A methionine on a loop sits amid the site, with leucines on one side and a helix rich in basic residues on the other. It belongs to the target, subunit IIA of a PTS sugar transporter from Calditrichota.

Target sequence: MKLSEILTPDVIVAPLKSSNKKHAINELLDVLHEKELVKSREDALKDILTREKHLSTGMENGLAVPHAKSDSVDKLIIAFGFHREGIEFESLDGKPAHFIFLVMSPRDTSGPHIQALASISRFLKNDDVRQRLLEAPNKDDIYDILCEG

Starting minibinder, 92 residues: MTKLQIFKNIQKKMLKDKESAEKHIKLLKKFAKRVRKKDKDKADKLEEIAKIMEKKVKGEMDEDELFLFVISLYLELEDEIYEFIKFIKENE

Predicted complex (target, then binder):
């Protein structure tokens, strides 16, 4: 699965204005809702926060993948947020998250949801990719980098 | 240590070498057979985890992809993950 198939500049928030996990997730959901990709922002927020509360999704190297299955979406969707200073995500390596991928899929799917998470992890494992994202001057440059995945 | 770190550490121990990984794949398949008596959907997911562990052992998938697969199923398999950890200890 290529990120360019499900990610558009419209769903990139760089920089994220929010400095905590809940507000950052909500900020990303606002963008998805404005693009009519999420039917109920409140239900989507609840689904992601419920999932996140059970087990955090902060990975290593500044990556976080807040995700949920939800009746509020009709297909797999992704939003990306960048936060230069980092947001506390209870990450595996104890470091803040700078690259936040919000992933949602319908409740009756398991394949595309998992494939998206795997693709994100594989792409962000590359040190060069992460450095280029940190140095990117605007969201169009961020989008071009993410489209390489 | 967070819950996420604990699960990552358990996975690392299970997969520390080929022999350990193959042992735990066999145990997971045995555990899934037990779960199937109660819940076919959960057993199917546990068997899929075992298949992905096999791919990791063959070098066809990395440990981080396996971990994300497992945690993506956490809400559906939380109890079974804890019961599997107990099952491993009972069969050592």
């Amino acid at each position: 699965m290529k990120l360019s198939e499900i990610l558009t500049p419209d769903v990139i928030v760089a920089p994220l204005k929010s400095s905590n996990k809940k507000h950052a997730i909500n900020e990303l959901l606002d963008v998805l809702h404005e693009k009519e990709l999420v039917k109920s922002r409140e239900d989507a927020l609840k689904d992601i926060l419920t999932r996140e509360k059970h087990l955090s999704t902060g990975m290593e190297n500044g990556l976080a993948v807040p995700h949920a299955k939800s009746d509020s979406v009709d297909k797999l969707i992704i939003a990306f947020g960048f936060h230069r200073e980092g947001i506390e995500f209870e990450s595996l390596d104890g470091k803040p998250a700078h690259f936040i991928f919000l992933v949602m899929s319908p409740r009756d799917t398991s394949g595309p949801h998992i494939q998206a998470l795997a693709s994100i992890s594989r792409f962000l494992k590359n040190d060069d990719v992460r450095q280029r994202l940190l140095e990117a001057p605007n969201k169009d440059d961020i989008y071009d980098i993410l489209c390489e995945g | 240590m967070t819950k996420l770190q604990i699960f990552k550490n358990i996975q690392k121990k299970m997969l520390k070498d080929k022999e350990s990984a193959e042992k735990h794949i066999k145990l997971l398949k045995k555990f899934a057979k037990r779960v199937r008596k109660k819940d076919k959907d959960k057993a199917d997911k546990l068997e899929e985890i075992a298949k992905i562990m096999e791919k990791k052992v063959k070098g066809e998938m990395d440990e981080d992809e396996l971990f994300l697969f497992v945690i993506s199923l956490y809400l559906e398999l939380e109890d079974e993950i804890y019961e599997f950890i107990k099952f491993i200890k009972e069969n050592e």

Every structure and binding outcome here is a computer prediction, with no experiment behind it.

The binder meets the target mainly through helices 1 and 4. Each candidate makes substitutions in the template, the best design so far, and only an improvement is carried forward.

## Candidate 1

Binder Phe7 and Lys8 rest on target Leu55 and Leu92, respectively. Binder Asp64 forms a salt bridge with target Lys125, close to the like charge of target Glu60. Could F7L, K8Y and D64E boost affinity?

Result: Yes, predicted binding rises sharply, and this becomes the template. Leu7 and Tyr8 keep the same partners. Glu64 retains the bridge, reaches target Met59, and hydrogen-bonds to target Ser121 and the Glu60 backbone. Its extra length plausibly helps, although the three substitutions cannot be separated.

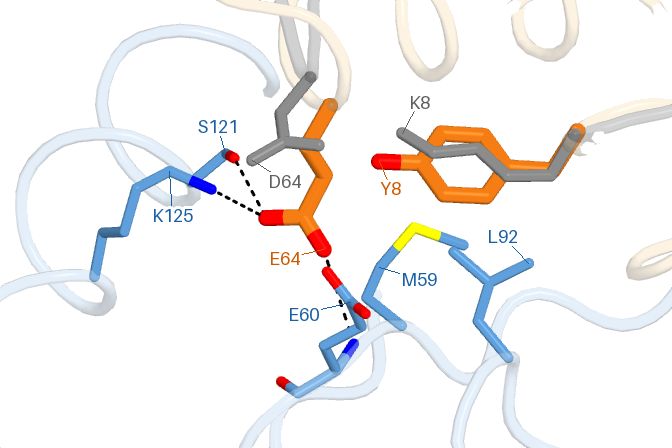
D64E and K8Y near target Met59, Glu60, Leu92, Ser121 and Lys125, with old side chains gray, new ones orange and target residues blue. The close-ups each come from a single predicted structure, whose polar contacts are dashed; the text counts only contacts that most of the models share.

## Candidate 2

Binder Phe69, on helix 4, leans on target Ile114. Would F69I be a step backward?

Result: No, in the prediction it is more like standing still, so the template stays. Isoleucine also touches Ile114, suggesting that this contact needs no aromatic ring.

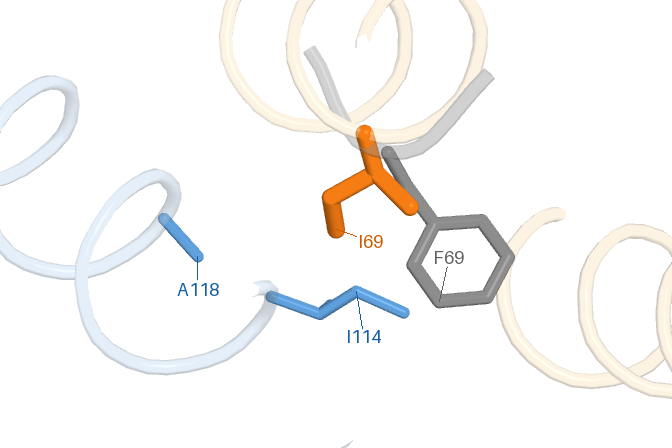
F69I beside target Ile114 and Ala118.

## Candidate 3

Binder Glu65 makes a salt bridge to target Arg122, one turn from where Phe69 meets target Ile114. Is the variant with E65A and F69W tighter or looser than the template?

Result: Much looser, as modelled. Ala65 touches target Ala118, and Trp69 stays on Ile114. The lost charge pair, the bulkier ring or both may be responsible.

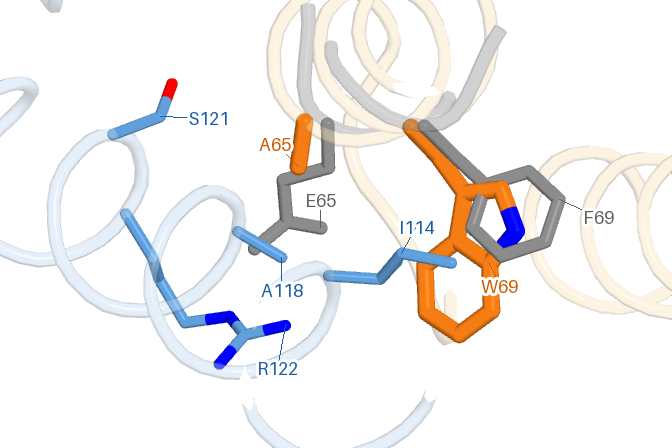
E65A and F69W with target Ile114, Ala118, Ser121 and Arg122.

## Candidate 4

Binder Leu73, farther along helix 4, has no lasting contact with the target. Could L73F strengthen binding?

Result: Yes, binding is predicted to improve, and Phe73 joins the template. Its ring reaches target Ile114, probably covering nonpolar surface that leucine leaves open.

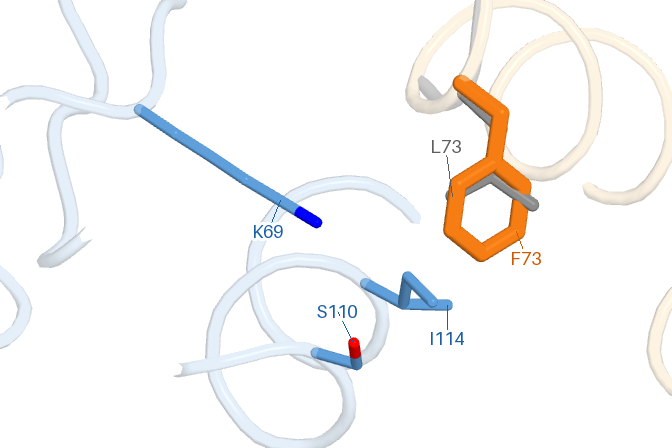
L73F near target Lys69, Ser110 and Ile114.

## Candidate 5

Binder Lys3 touches target Leu55 and hydrogen-bonds to the His54 backbone. Binder Leu68 lies against target Met59 and Leu117, and binder Leu75 against target Arg51 and His54. Would K3L, L68I and L75D set the binder back?

Result: Yes, computed binding worsens. Ile68 keeps both partners, but Leu3 loses the backbone bond, and Asp75 trades its packing for a hydrogen bond to His54. Either loss could contribute.

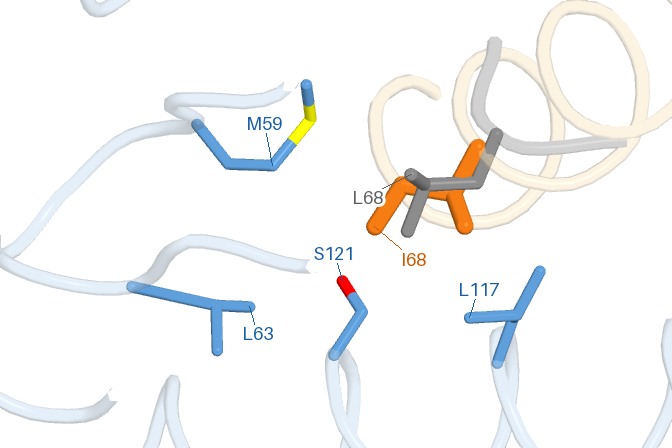
L68I among target Met59, Leu63, Leu117 and Ser121.

## Candidate 6

Binder Glu64 engages target Met59, Glu60, Ser121 and Lys125, while binder Phe67 covers target Leu92. Do E64N and F67W make a tighter or a looser binder?

Result: Far looser, by prediction. The short, neutral Asn64 only grazes Glu60 and Ser121, and Trp67 shifts onto Met59. Losing the glutamate's polar network is a plausible cause, though the displaced ring may matter too.

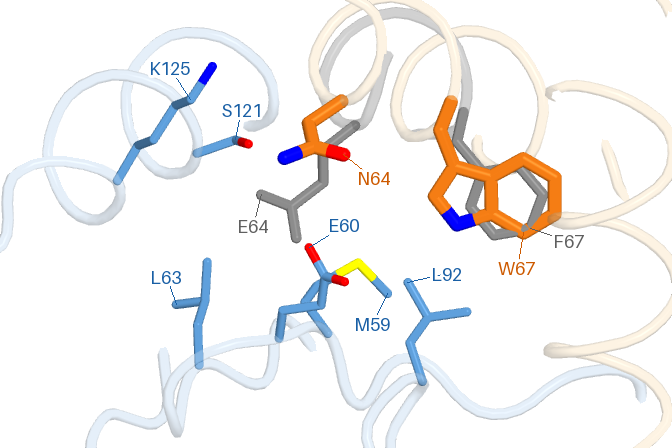
E64N and F67W near target Met59, Glu60, Leu92, Ser121 and Lys125.

## Candidate 7

Binder Tyr8 sits on target Leu92, and binder Glu64 and Glu65 pair with target Lys125 and Arg122. Could Y8R, E64Y and E65Y raise affinity?

Result: No, they are expected to reduce it. Arg8 adds a salt bridge to target Glu60, Tyr64 meets target Ser121, and Tyr65 meets target Ile114 and Ala118. These gains apparently fail to repay the loss of both glutamate bridges and of another from binder Asp62 to Lys125.

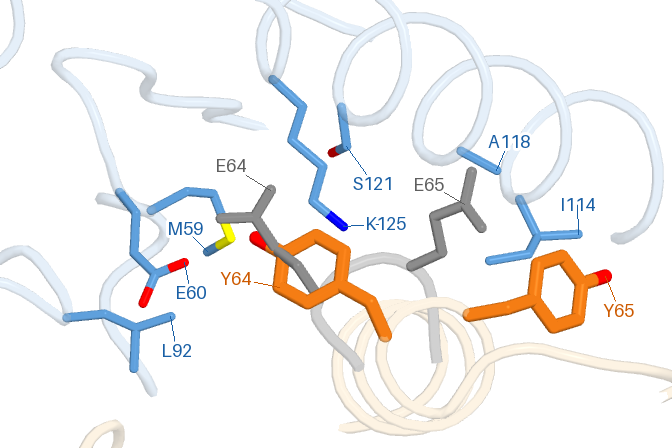
E64Y and E65Y with target Ile114, Ala118, Ser121 and Lys125.

## Candidate 8

Binder Met61 lies in a loop with no stable target partner, whereas Tyr8 contacts target Leu92. Would Y8S and M61E be a step backward?

Result: Yes, modelled binding worsens greatly. Ser8 hardly reaches Leu92, Glu61 finds no partner, and binder Glu64 loses its hold on target Met59 and the Glu60 backbone. Reduced cover of Leu92 or the added negative charge may unsettle this region.

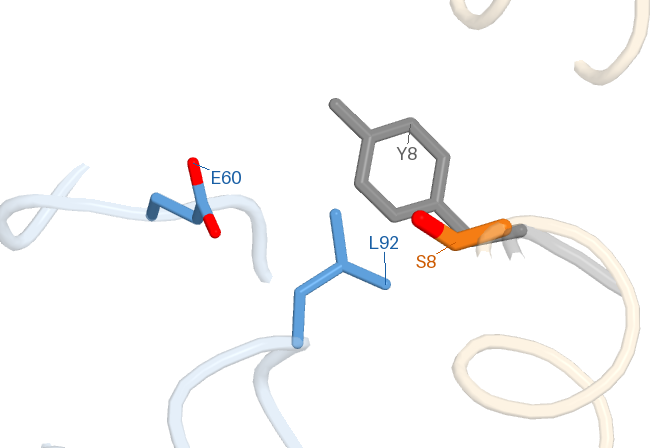
Y8S beside target Glu60 and Leu92.

## Candidate 9

Binder Glu64 lies between the target's acidic Glu60 and basic Lys125, and Phe69 touches target Ile114. Is binding tighter or looser with E64R and F69W?

Result: Much looser in the prediction. Arg64 bridges to Glu60 but gives up Met59, Ser121 and Lys125 on the target, while Trp69 remains on Ile114. The charge reversal looks like a poor trade, although tryptophan may share the blame.

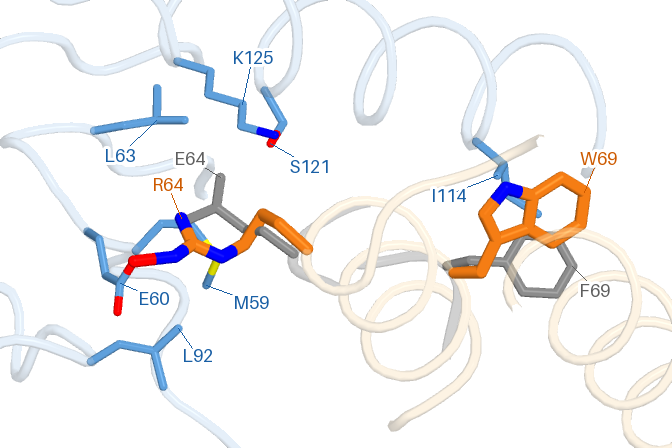
E64R and F69W near target Met59, Glu60, Ile114 and Lys125.

## Candidate 10

Binder Glu78, on helix 4, only brushes target His54, and Phe69 shares target Ile114 with binder Phe73. Could F69I and E78M boost binding?

Result: Yes, predicted binding improves, and both enter the template. Met78 settles against His54 and Ile69 keeps Ile114. Binder Glu48 gains a hydrogen bond to target Ser110, while Glu64 loses its bond to target Ser121. Since F69I alone is neutral on an earlier template, methionine's packing is the likelier explanation.

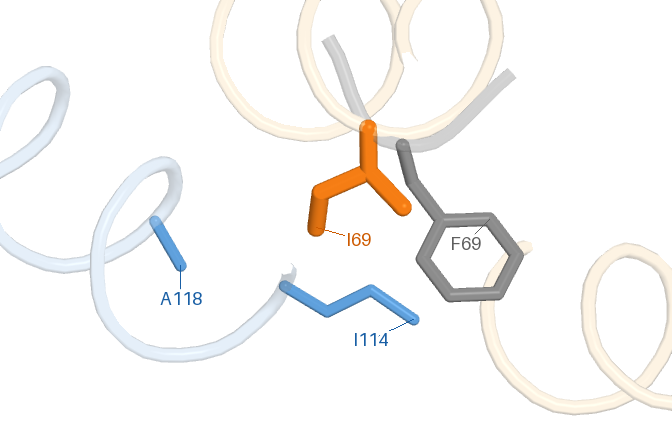
F69I with target Ile114 and Ala118.

## Candidate 11

Binder Glu64 now rests on target Met59 and Glu60, still bonded to the latter's backbone, and binder Phe67 touches target Leu92. Would E64K and F67L lose ground?

Result: Yes, computed binding weakens. Lys64 forms a salt bridge with Glu60 but lacks the backbone bond, and Leu67 touches Met59 and Leu92. Binder Lys3 and Leu7 also slip off target Leu55. Again, pairing with Glu60 seems insufficient to offset the losses.

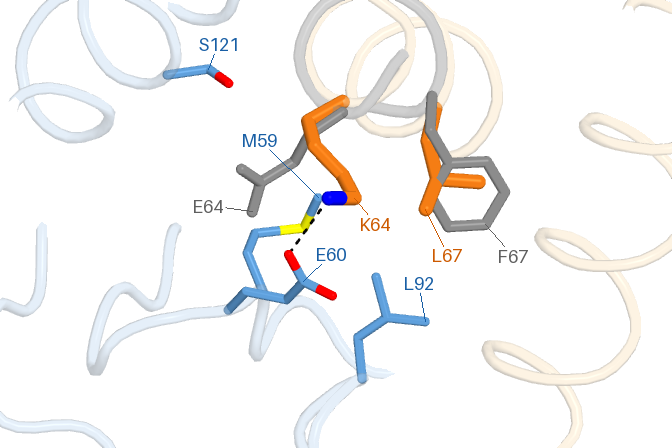
E64K and F67L near target Met59, Glu60 and Leu92.

## Candidate 12

Binder Ile71 presses on target Leu55, and its backbone hydrogen-bonds to target Arg51. Is the I71V variant tighter or looser than the template?

Result: Looser, as modelled. Valine keeps both contacts, so they do not explain the drop. Removing one carbon may loosen the fit, as binder Leu4 parts from target Ser56 and binder Glu48 from target Ser110.

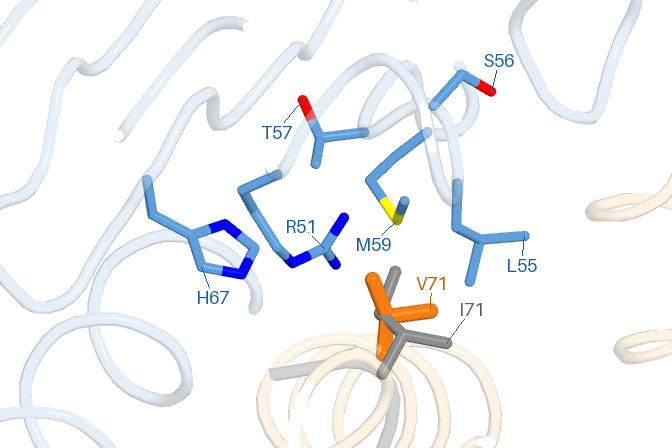
I71V among target Arg51, Leu55, Ser56 and Met59.

## Candidate 13

Binder Leu7 and Tyr74 both touch target Leu55, with Tyr74 also on target His54. Binder Glu65 contacts target Ala118 and Ser121 and bridges to Arg122. Could L7F, E65H and Y74V improve affinity?

Result: No, predicted affinity falls steeply. Phe7 and Val74 keep their partners, with Val74 adding target Arg51, while His65 keeps the packing but loses the bridge. That loss is a reasonable suspect, alongside valine's smaller surface.

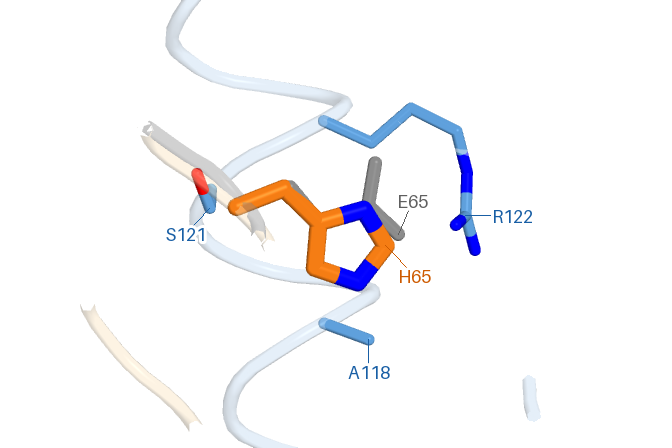
E65H beside target Ala118, Ser121 and Arg122.

## Candidate 14

Binder Leu75 lies across target Arg51 and His54. Would L75Q be a step backward?

Result: No, expected binding stays about level, and the template is unchanged. Gln75 makes only glancing contact with Arg51, which suggests that the leucine's packing contributes little.

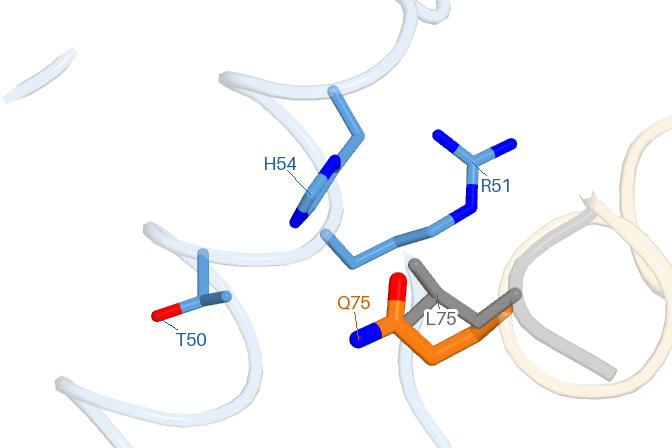
L75Q near target Thr50, Arg51 and His54.

## Candidate 15

Binder Leu68 nestles against target Met59, Val65 and Leu117, while binder Ile71 and Phe73 touch target Leu55 and Ile114, respectively. Do L68F, I71N and F73H tighten or loosen binding?

Result: They loosen it greatly in the prediction. Phe68 and His73 keep the same partners, but Asn71 exchanges Leu55 for hydrogen bonds to target Arg51 and the Ser56 backbone. Burying polar groups may cost more than those bonds return, and Phe68 may crowd its neighbors.

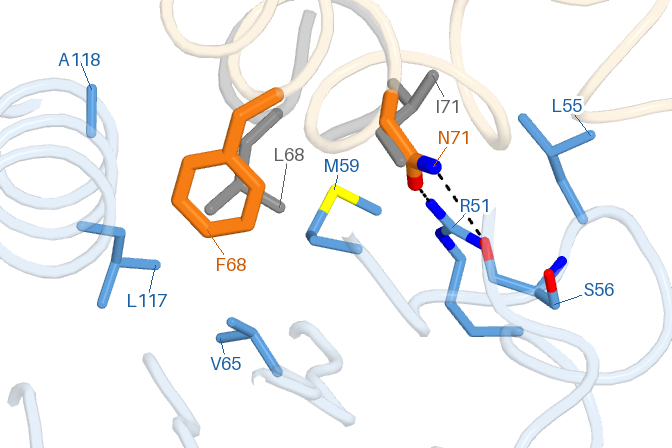
L68F and I71N with target Arg51, Leu55, Ser56, Met59, Val65 and Leu117.

## Candidate 16

Binder Glu64 bonds to the backbone of target Glu60, and Ile71 sits against target Leu55. Could E64F and I71E strengthen binding?

Result: No, computed binding drops sharply. Phe64 touches target Met59, Glu60 and Leu92 without the hydrogen bond. Glu71 leaves Leu55 for a salt bridge to target Arg51 and a hydrogen bond to target His67. Stripping water from that charge may be costly, though neither substitution is tested alone.

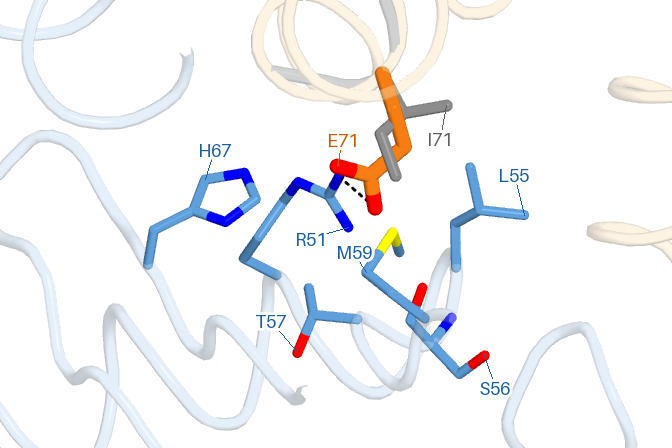
I71E among target Arg51, Leu55 and His67.

## Candidate 17

Binder Ser72 is only just within reach of target Arg51, His67, His113 and Leu117. Would S72F set the binder back?

Result: Yes, predicted binding is far worse. The ring contacts target Val65, His67, Val103, Ile114 and Leu117, yet binder Glu48 loses target Ser110 and binder Glu65 loses target Ser121. It probably overfills the space and disturbs the surrounding fit.

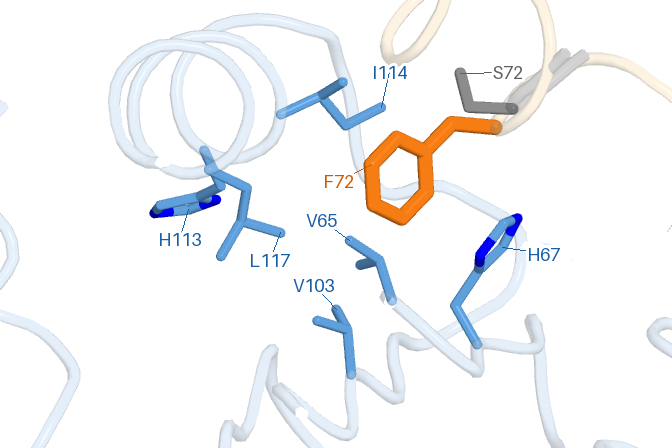
S72F among target Val65, His67, Val103, His113, Ile114 and Leu117.

## Candidate 18

Binder Glu48, on helix 3, hydrogen-bonds to target Ser110. Is the E48L variant tighter or looser?

Result: Neither; modelled affinity roughly matches the template, which stays. Leu48 loses the bond and merely skims target Ile114, so that bond appears dispensable.

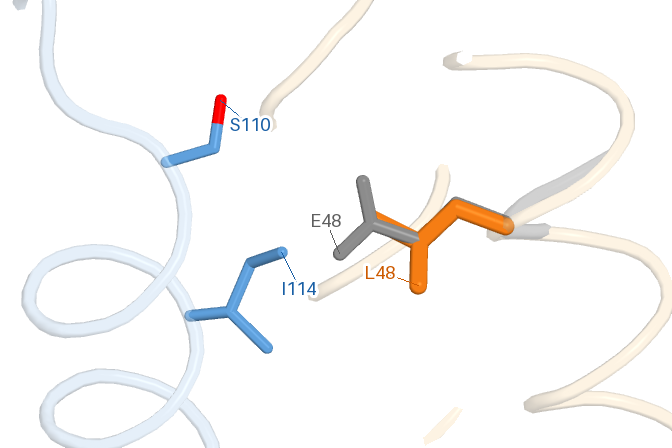
E48L near target Ser110 and Ile114.

## What the target wants

The best design is candidate 10, which carries F7L, K8Y, D64E, F69I, L73F and E78M. It is predicted to bind far better than the start, with a confidently modelled interface.

Final sequence: MTKLQILYNIQKKMLKDKESAEKHIKLLKKFAKRVRKKDKDKADKLEEIAKIMEKKVKGEMDEEELFLIVISFYLELMDEIYEFIKFIKENE

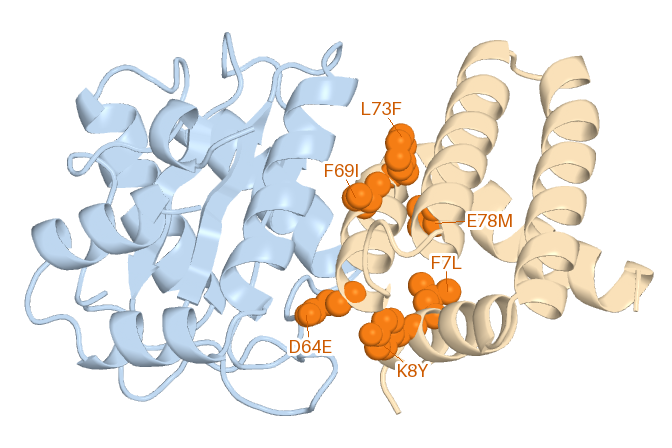
The whole final complex, with the target pale blue, the binder pale orange and side chains that differ from the start as orange spheres.

The predictions favor a broad nonpolar face. The binder's Leu4, Leu7, Tyr8, Phe67, Ile71 and Tyr74 cover target Leu55 and Leu92, and binder Leu68 lies against target Met59 and Leu117. Single substitutions support isoleucine over valine at binder position 71 and phenylalanine over leucine at 73, against target Ile114. Position 69 accepts isoleucine or phenylalanine, and methionine at 78 seems to suit target His54.

Beside this face, they favor acidic residues: binder Asp62 facing target Lys125, Glu65 facing target Arg122, and Glu64 reaching the backbone of target Glu60. Binder positions 48 and 75 appear more forgiving.

The clearest thing to avoid is a large ring at binder position 72. Replacing Glu64 or Glu65, making 71 polar, shrinking Tyr8 and placing tryptophan at 69 all accompany weaker predicted binding too, though always in combination with other substitutions.